# Minibinder mutations against probable endonuclease 4

The target is bacterial probable endonuclease 4: MLYVGAHTSIAGGLEQAALQAKELDATAFAMFTKNQRQWVSKPIEEEQASLFKETCSSLGYTKHQILPHDSYLINLGNPDQYKREQSLDAFIDELNRVVLLGLDKLNFHPGSAVDKSDRQTCLRLVAKSLDEALQQVDSVFAVLETTAGQGTSVGSTFEEIEEILHLCKYRDRLGVCIDTCHIFAAGYDIRTLDTFSATMDNFSKTIGFEKLMGMHLNDAKSALGSHVDRHASLGKGSIGLDCFSFICKDPRFSGIPLILETPDSSCYASEIALLKSYS

The starting binder is: MKDYEKMDVQELFIELFEIKEEVKKNGVPESFTEEDLDFMKEALEKNGGESEASDMLDELEKALKEKEK

Co-folded model of the target and the binder:
């Protein structure tokens, strides 16, 4: 079963993300669990959690179709201990919010070394933070997203993602999300069947498809290997449409949320229809 | 002046947030100028993050204009 959708808004209530996904004729969606412009938000009230679950159930969305995303403020690899602990507290809160909503995945960017540490140290700090969080919150997966490697961000190679997984005691509760724009910018070619297959074989050998828990489907305005994270609408960037047809036709990507984060949300309905037409 | 063009969108978002919090607590730092804000806006546009940060950018723009008076 192919689950395709977009990152939808929680403005007006958490259940609004599901309602907007239904209006898009989506079979998946991503959402934030709170206002991402704040470190701390009001706890989710029992009534709001029930409304979200009831809304999802009535619309036919299960936890397998929903991929929550953490706040951009969180950097689990921050070399500054005080800031890293603030991020960890916020991440634990988001994991608890995910569980309260009846969901079991929280997608996040691994972390950034900031100007003051090396990449390997950042990977170790991310892994340490993940173990501390997952020790405190049960029944949930932390889902590492591949990154473009822009600035000081880590997680731009499958080997870096696997290193984090290897360092974690709680690796059985870790998953991976592939963002097509990010891996293309990081140097993984996906534009033709041959290059797509080679990249996915590399992913399979390095991390393994059993860890794949979601995809972000974004075209890229930047070039292969540029390390510049700049999303484009499907077919309007350097990747091209063929990649997205390869994904939608490949059973290795069925049963997980495939999420658009393209820059023009007014195009989401047509992009979702396009993706559905490939399968 | 930091090289905002080299930061990814998450790094820029965090930087913008930290400046906003500093402004709220202590007012606009003498070292932060309209040129810095213009570079951050351009960098966020190039990296696809401007719409998610727009409220914070508006807050900082207003604060800079009040300081200039």
């Amino acid at each position: 079963m192919l689950y395709v959708g977009a990152h939808t808004s929680i403005a007006g209530g958490l259940e609004q993300a599901a309602l907007q996904a239904k209006e898009l004729d989506a079979t998946a969606f991503a959402m934030f669990t709170k206002n991402q412009r704040q470190w701390v938000s009001k706890p989710i009230e029992e009534e709001q959690a029930s409304l979200f679950k009831e809304t999802c159930s009535s619309l036919g969305y299960t936890k397998h179709q929903i991929l929550p995303h953490d706040s951009y403020l969180i950097n689990l690899g921050n070399p500054d201990q005080y800031k890293r602990e603030q991020s960890l507290d916020a991440f634990i809160d988001e994991l608890n919010r995910v569980v309260l909503l009846g969901l079991d995945k929280l997608n996040f960017h691994p972390g950034s070394a900031v100007d003051k540490s090396d990449r390997q140290t950042c990977l170790r700090l991310v892994a340490k933070s993940l173990d501390e969080a997952l020790q405190q919150v049960d029944s949930v997966f932390a889902v590492l997203e591949t990154t473009a490697g822009q600035g000081t961000s880590v997680g731009s190679t499958f080997e870096e993602i696997e290193e984090i997984l290897h360092l974690c005691k709680y690796r059985d509760r870790l998953g991976v999300c592939i963002d097509t724009c990010h891996i293309f910018a990081a140097g993984y070619d996906i534009r033709t069947l041959d290059t797509f297959s080679a990249t996915m074989d590399n992913f399979s050998k390095t991390i393994g498809f059993e860890k794949l828990m979601g995809m972000h489907l974004n075209d890229a305005k930047s070039a292969l290997g540029s390390h510049v994270d700049r999303h484009a609408s499907l077919g309007k960037g350097s990747i091209g449409l063929d990649c997205f047809s390869f994904i939608c036709k490949d059973p290795r990507f069925s049963g997980i949320p495939l999420i658009l984060e393209t820059p023009d949300s007014s195009c989401y309905a047509s992009e979702i229809a396009l993706l559905k037409s490939y399968s | 002046m930091k090289d905002y063009e080299k930061m990814d969108v998450q790094e820029l978002f965090i930087e913008l947030f930290e400046i906003k919090e500093e402004v709220k607590k202590n007012g606009v730092p003498e070292s932060f100028t309209e040129e810095d804000l213009d570079f951050m806006k351009e960098a966020l546009e190039k990296n696809g993050g401007e719409s998610e940060a727009s409220d914070m950018l508006d807050e900082l723009e207003k604060a800079l204009k009040e300081k200039e008076k």

All structures and binding changes described here are computational predictions, not experimental observations.

## Round 1: Glu5 to Asp

Binder loop residue Glu5 only grazes the target's Gln150. What does shortening it to Asp do?

Result: Predicted binding is essentially unchanged, and the starting design remains the incumbent, the best so far. The Asp5 backbone hydrogen bonds to Gln150, apparently adding little.

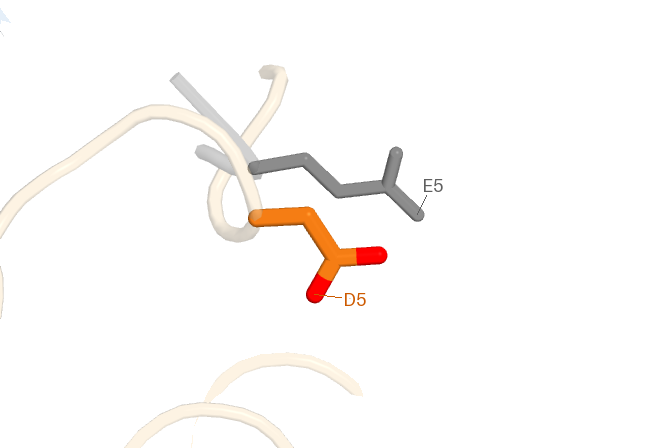
Glu5 to Asp, with the old side chain gray and the new orange; target residues, blue in close-ups, are too distant to appear here. These views use one predicted model apiece and draw its polar contacts as dashes; the text goes by what most predictions agree on, which may be fewer bonds.

## Round 2: Asn47 to Arg

Asn47, in a binder loop, hydrogen bonds to the target's Gln150. How does a long, positive Arg compare?

Result: The mutation is predicted to improve binding and is carried forward. Arg47 only brushes target Gln150 and Asp229, though attraction to the acidic Asp229 may help. Elsewhere, binder Lys20 gains a hydrogen bond to the target's Arg37 backbone, and binder Lys46 settles against target Arg230.

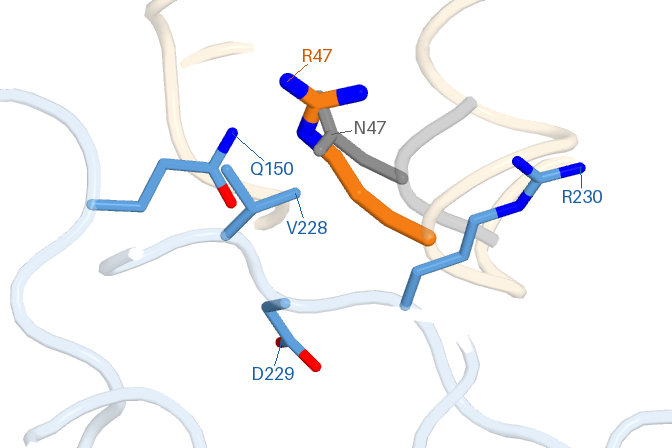
Asn47 to Arg, with target Gln150, Val228, Asp229 and Arg230.

## Round 3: Glu11 to Ala and Phe17 to Gln

In the binder's first helix, Glu11 touches target Ser112 and hydrogen bonds to Thr152, while Phe17 lies against target Arg37, Gln38, Trp39 and Leu73. What if they become Ala and Gln?

Result: Predicted binding is greatly reduced, so the incumbent stays. The variant cannot be placed reliably on the target. Losing either the polar bonds or the aromatic packing could be responsible.

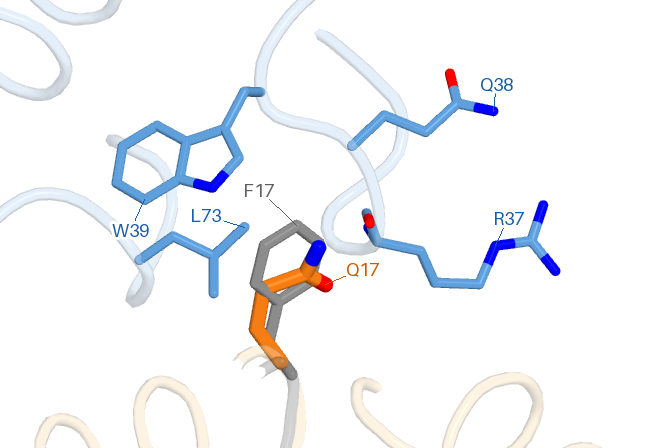
Phe17 to Gln, with target Arg37, Gln38, Trp39 and Leu73.

## Round 4: Lys6 to Glu and Lys20 to Arg

Binder loop residue Lys6 pairs backbone to backbone with target Gly151, and Lys20, in the first helix, hydrogen bonds to the target's Arg37 backbone. What follows from making them Glu and Arg?

Result: Predicted binding holds about level, and neither mutation is kept. Both bonds survive, although binder Glu52 leaves target Tyr72. Position 6 probably tolerates charge reversal because its bond uses the main chain.

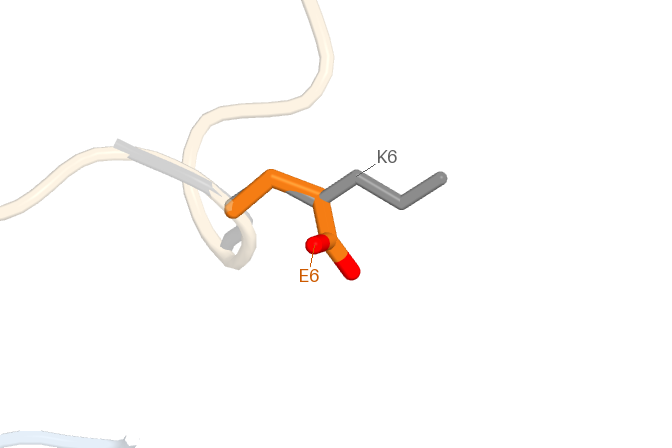
Lys6 to Glu, with no target residue near enough to draw.

## Round 5: Arg47 to Thr

The binder's Arg47 lightly touches target Gln150 and Asp229. How does a short, neutral Thr fare in this loop?

Result: Thr is predicted to impair binding, so Arg stays. Thr47 skims target Asp229 and Arg230, while binder Lys20 loses its bond to target Arg37 and binder Glu52 leaves target Phe32. This suggests that Arg's reach or charge matters.

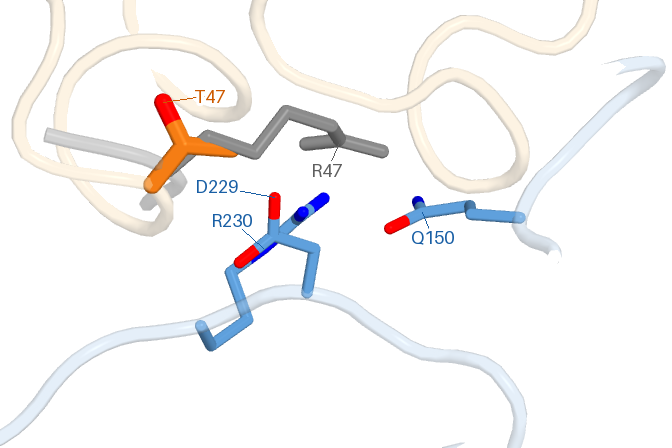
Arg47 to Thr, with target Gln150, Asp229 and Arg230.

## Round 6: Lys6 to Met and Met7 to Lys

Binder Lys6 makes its backbone bond with target Gly151, and its loop neighbour Met7 just reaches target Gln150. What happens when the two swap identities?

Result: Predicted binding is reduced, and the swap is dropped. No dependable bound structure emerges, so the contacts cannot explain the loss.

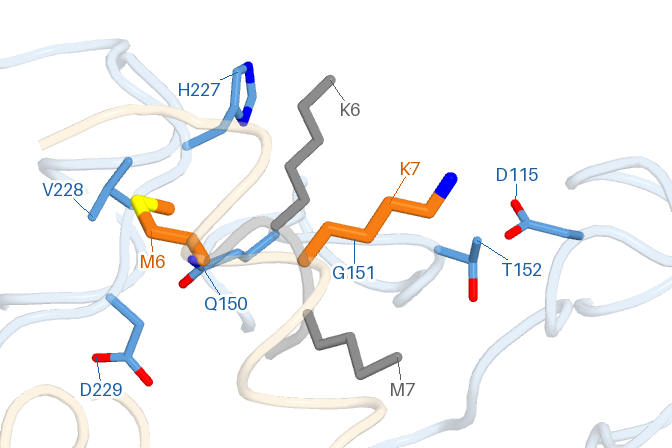
Lys6 to Met and Met7 to Lys, overlaid on the earlier pose, with target residues including Gln150, Gly151 and Thr152.

## Round 7: Phe13 to Leu

Phe13, in the binder's first helix, rests against target Gln36, Tyr72 and Leu73. What is the effect of Leu, another hydrophobic residue?

Result: Predicted binding is sharply reduced, and Phe stays. The variant's placement is uncertain, but a flat ring plausibly covers this patch better than a branched chain.

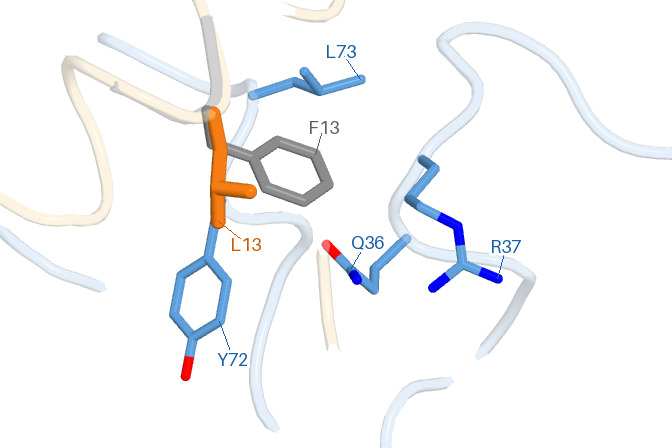
Phe13 to Leu, with target Gln36, Arg37, Tyr72 and Leu73.

## Round 8: Phe13 to Val

What if binder Phe13, against the same target Gln36, Tyr72 and Leu73, becomes Val?

Result: Val is predicted to impair binding and is not kept. Again there is no trustworthy pose. The missing ring is the likely common cause, though why the smaller Val costs less than Leu is unexplained.

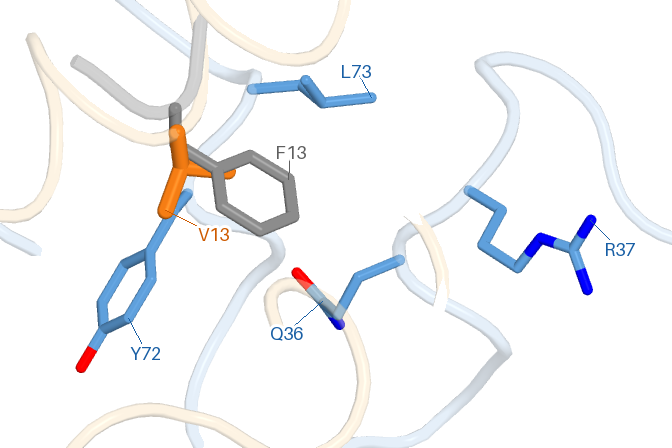
Phe13 to Val, with target Gln36, Arg37, Tyr72 and Leu73.

## Round 9: Gly48 to Pro and Glu68 to Lys

Neither Gly48, in a binder loop, nor Glu68, in its third helix, steadily contacts the target. What do Pro and Lys do in their places?

Result: Predicted binding is greatly improved, and both join the incumbent. Pro48 nestles against target His7, Phe32 and Glu261, and its backbone hydrogen bonds to Tyr72. Binder Arg47 gains a salt bridge to target Asp229, and binder Glu11 a hydrogen bond to target Ser112. Binder Lys46 shifts from target Arg230 to Pro263, while binder Glu52 leaves target Phe32 and Tyr72.

Proline may both fill space and stiffen the loop. Lys68 still makes no steady contact, but neither mutation is tested alone.

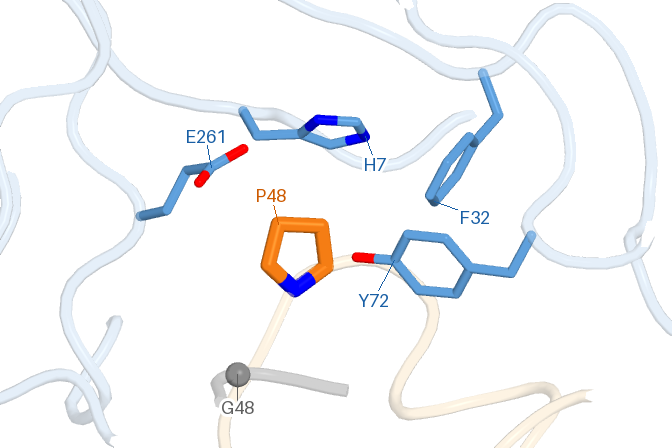
Gly48 to Pro, with the old binder overlaid on the new pose beside target His7, Phe32, Tyr72 and Glu261.

## Round 10: Arg47 to Gly and Asp55 to Glu

Binder Arg47 now pairs with target Asp229 and both touches and hydrogen bonds to His231. Asp55, in the binder's third helix, forms a salt bridge with target Arg37. How do Gly and Glu compare?

Result: The pair is predicted to impair binding and is discarded. Glu55 keeps its salt bridge and binder Asp8 gains a hydrogen bond to target Ser153, but Gly47 only grazes target Glu261, Thr262 and Pro263. Losing Arg is the likelier cause.

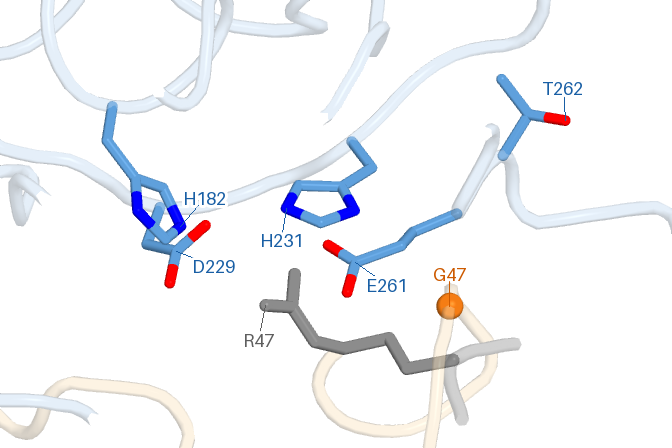
Arg47 to Gly, with target His182, Asp229, His231, Glu261 and Thr262.

## Round 11: Phe13 to Tyr and Glu42 to Asn

Binder Phe13 covers target Gln36, Tyr72 and Leu73, and Glu42, in the binder's second helix, forms a salt bridge with target Arg230. What if they become Tyr and Asn?

Result: Predicted binding is about the same, and the incumbent stands. Tyr13 preserves the packing and hydrogen bonds to the Gln36 backbone, while binder Asp8 bonds to target Ser153. Asn42 loses the salt bridge. An aromatic ring seems sufficient at position 13, although gains and losses may cancel.

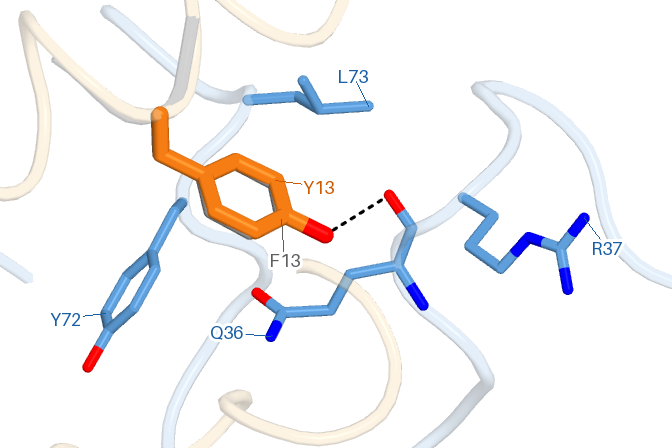
Phe13 to Tyr, with target Gln36, Arg37, Tyr72 and Leu73.

## Round 12: Gln10 to Met and Asp55 to Asn

Gln10, in the binder's first helix, leans on target Tyr72 and hydrogen bonds to the backbones of Tyr72 and Ile74. Binder Asp55 pairs with target Arg37. What comes of substituting Met and Asn?

Result: Together they are predicted to impair binding severely, and neither is kept. Met10 touches target Tyr72 and His109 without the backbone bonds, and Asn55 touches Arg37 without a salt bridge. Binder Lys20 also loses its Arg37 bond, while binder Asp8 meets target Ser153. Contact alone apparently cannot replace the polar interactions, though each mutation's share is unknown.

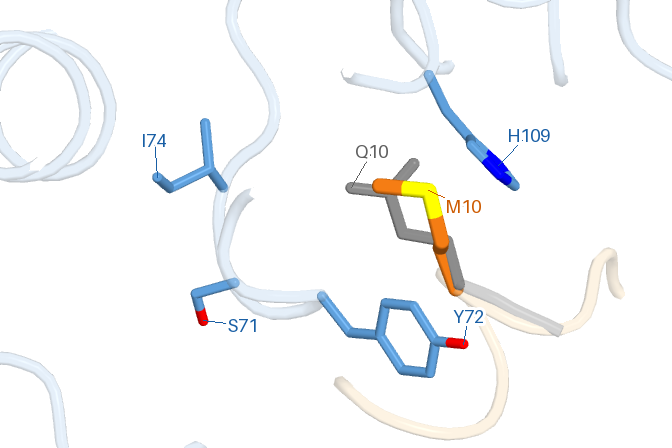
Gln10 to Met, with target Ser71, Tyr72, Ile74 and His109.

## Round 13: Arg47 to Met

Binder Arg47 engages target Asp229 and His231. How does Met, long but uncharged, perform there?

Result: Predicted binding is reduced, so Arg remains. Met47 lies against target Tyr72 instead, and binder Pro48 loses its Tyr72 bond and its contact with target Phe32, although binder Gln10 gains a bond to target His109. With Asn, Thr and Gly variants also trailing Arg, the site probably favors positive charge as well as reach.

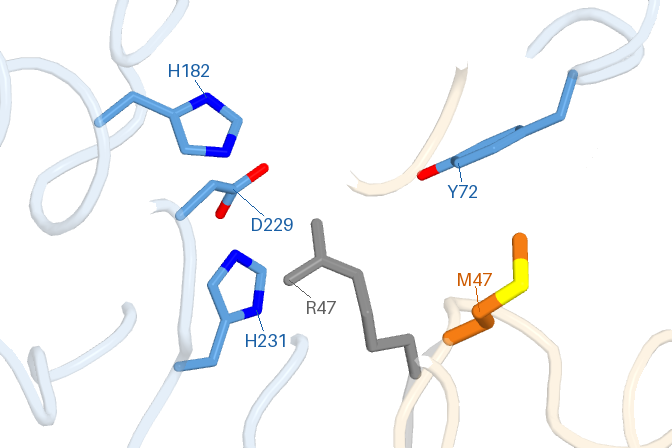
Arg47 to Met, with target Tyr72, His182, Asp229 and His231.

## Round 14: Ala53 to Ile

Ala53, in the binder's third helix, has no lasting target contact. What does a bulkier Ile do?

Result: Predicted binding is improved, making this the incumbent. Ile53 only brushes target Tyr72. Binder Asp8 and Val9 now touch target Ser153 and Asp229 respectively, and binder Gln10 hydrogen bonds to target His109, while binder Lys20 loses its bond to target Arg37. The added bulk may act indirectly, adjusting how the helices sit.

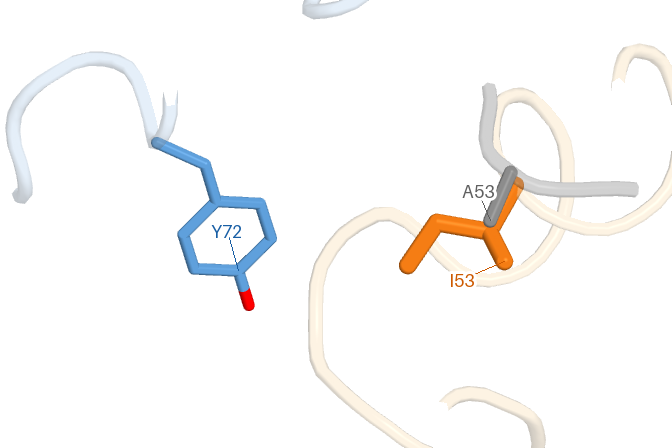
Ala53 to Ile, with target Tyr72.

## Round 15: Asp8 to Ser

Binder loop residue Asp8 sits against target Gln150 and Ser153. What if it becomes a small, neutral Ser?

Result: Predicted binding is effectively unchanged, and Asp stays. Ser8 touches only Gln150, and binder Gln10 loses its bond to target His109, suggesting that neither that bond nor Asp's charge is essential.

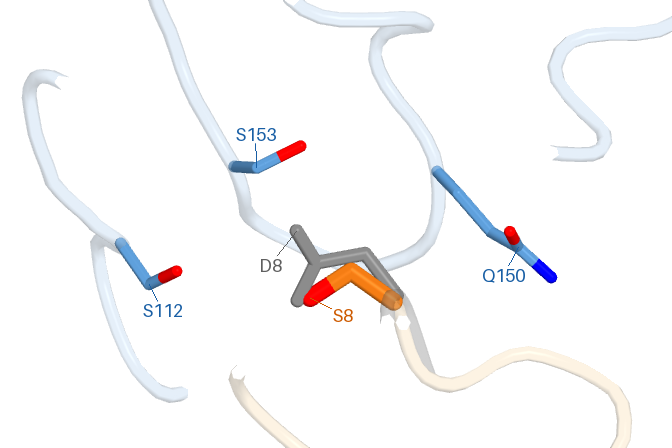
Asp8 to Ser, with target Ser112, Gln150 and Ser153.

## What does this target want from a binder?

The best design carries Asn47 to Arg, Gly48 to Pro, Ala53 to Ile and Glu68 to Lys, and its predicted binding is greatly improved over the start: MKDYEKMDVQELFIELFEIKEEVKKNGVPESFTEEDLDFMKEALEKRPGESEISDMLDELEKALKEKKK

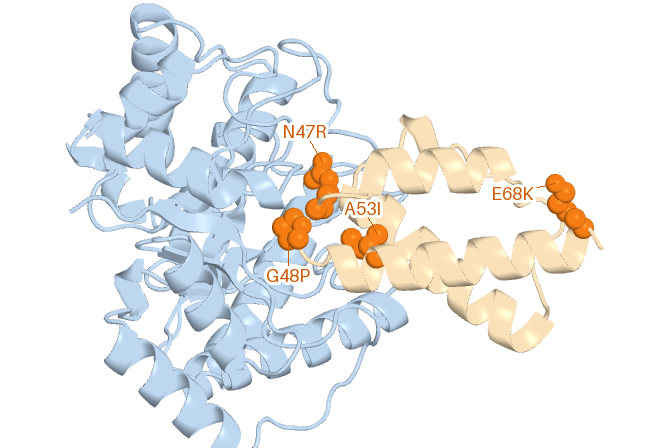
The final complex, with the target pale blue, the binder pale orange and side chains that differ from the start as orange spheres.

On the binder's first helix, the predictions favor an aromatic ring at position 13, against target Gln36, Tyr72 and Leu73. Paired mutations also support keeping Phe17 for packing, Gln10 and Glu11 for hydrogen bonds, and an acid at third-helix position 55, facing target Arg37.

They favor a loop with Arg47 reaching target Asp229 and His231, and probably Pro48 against target His7, Phe32 and Glu261. At binder position 53, the larger hydrophobic Ile is preferred to Ala. Binder positions 5, 8 and 20 appear more forgiving.

The predictions disfavor Leu or Val at 13, neutral residues at 47, swapping Lys6 with Met7, and stripping polar groups from side chains that bond to the target's backbone.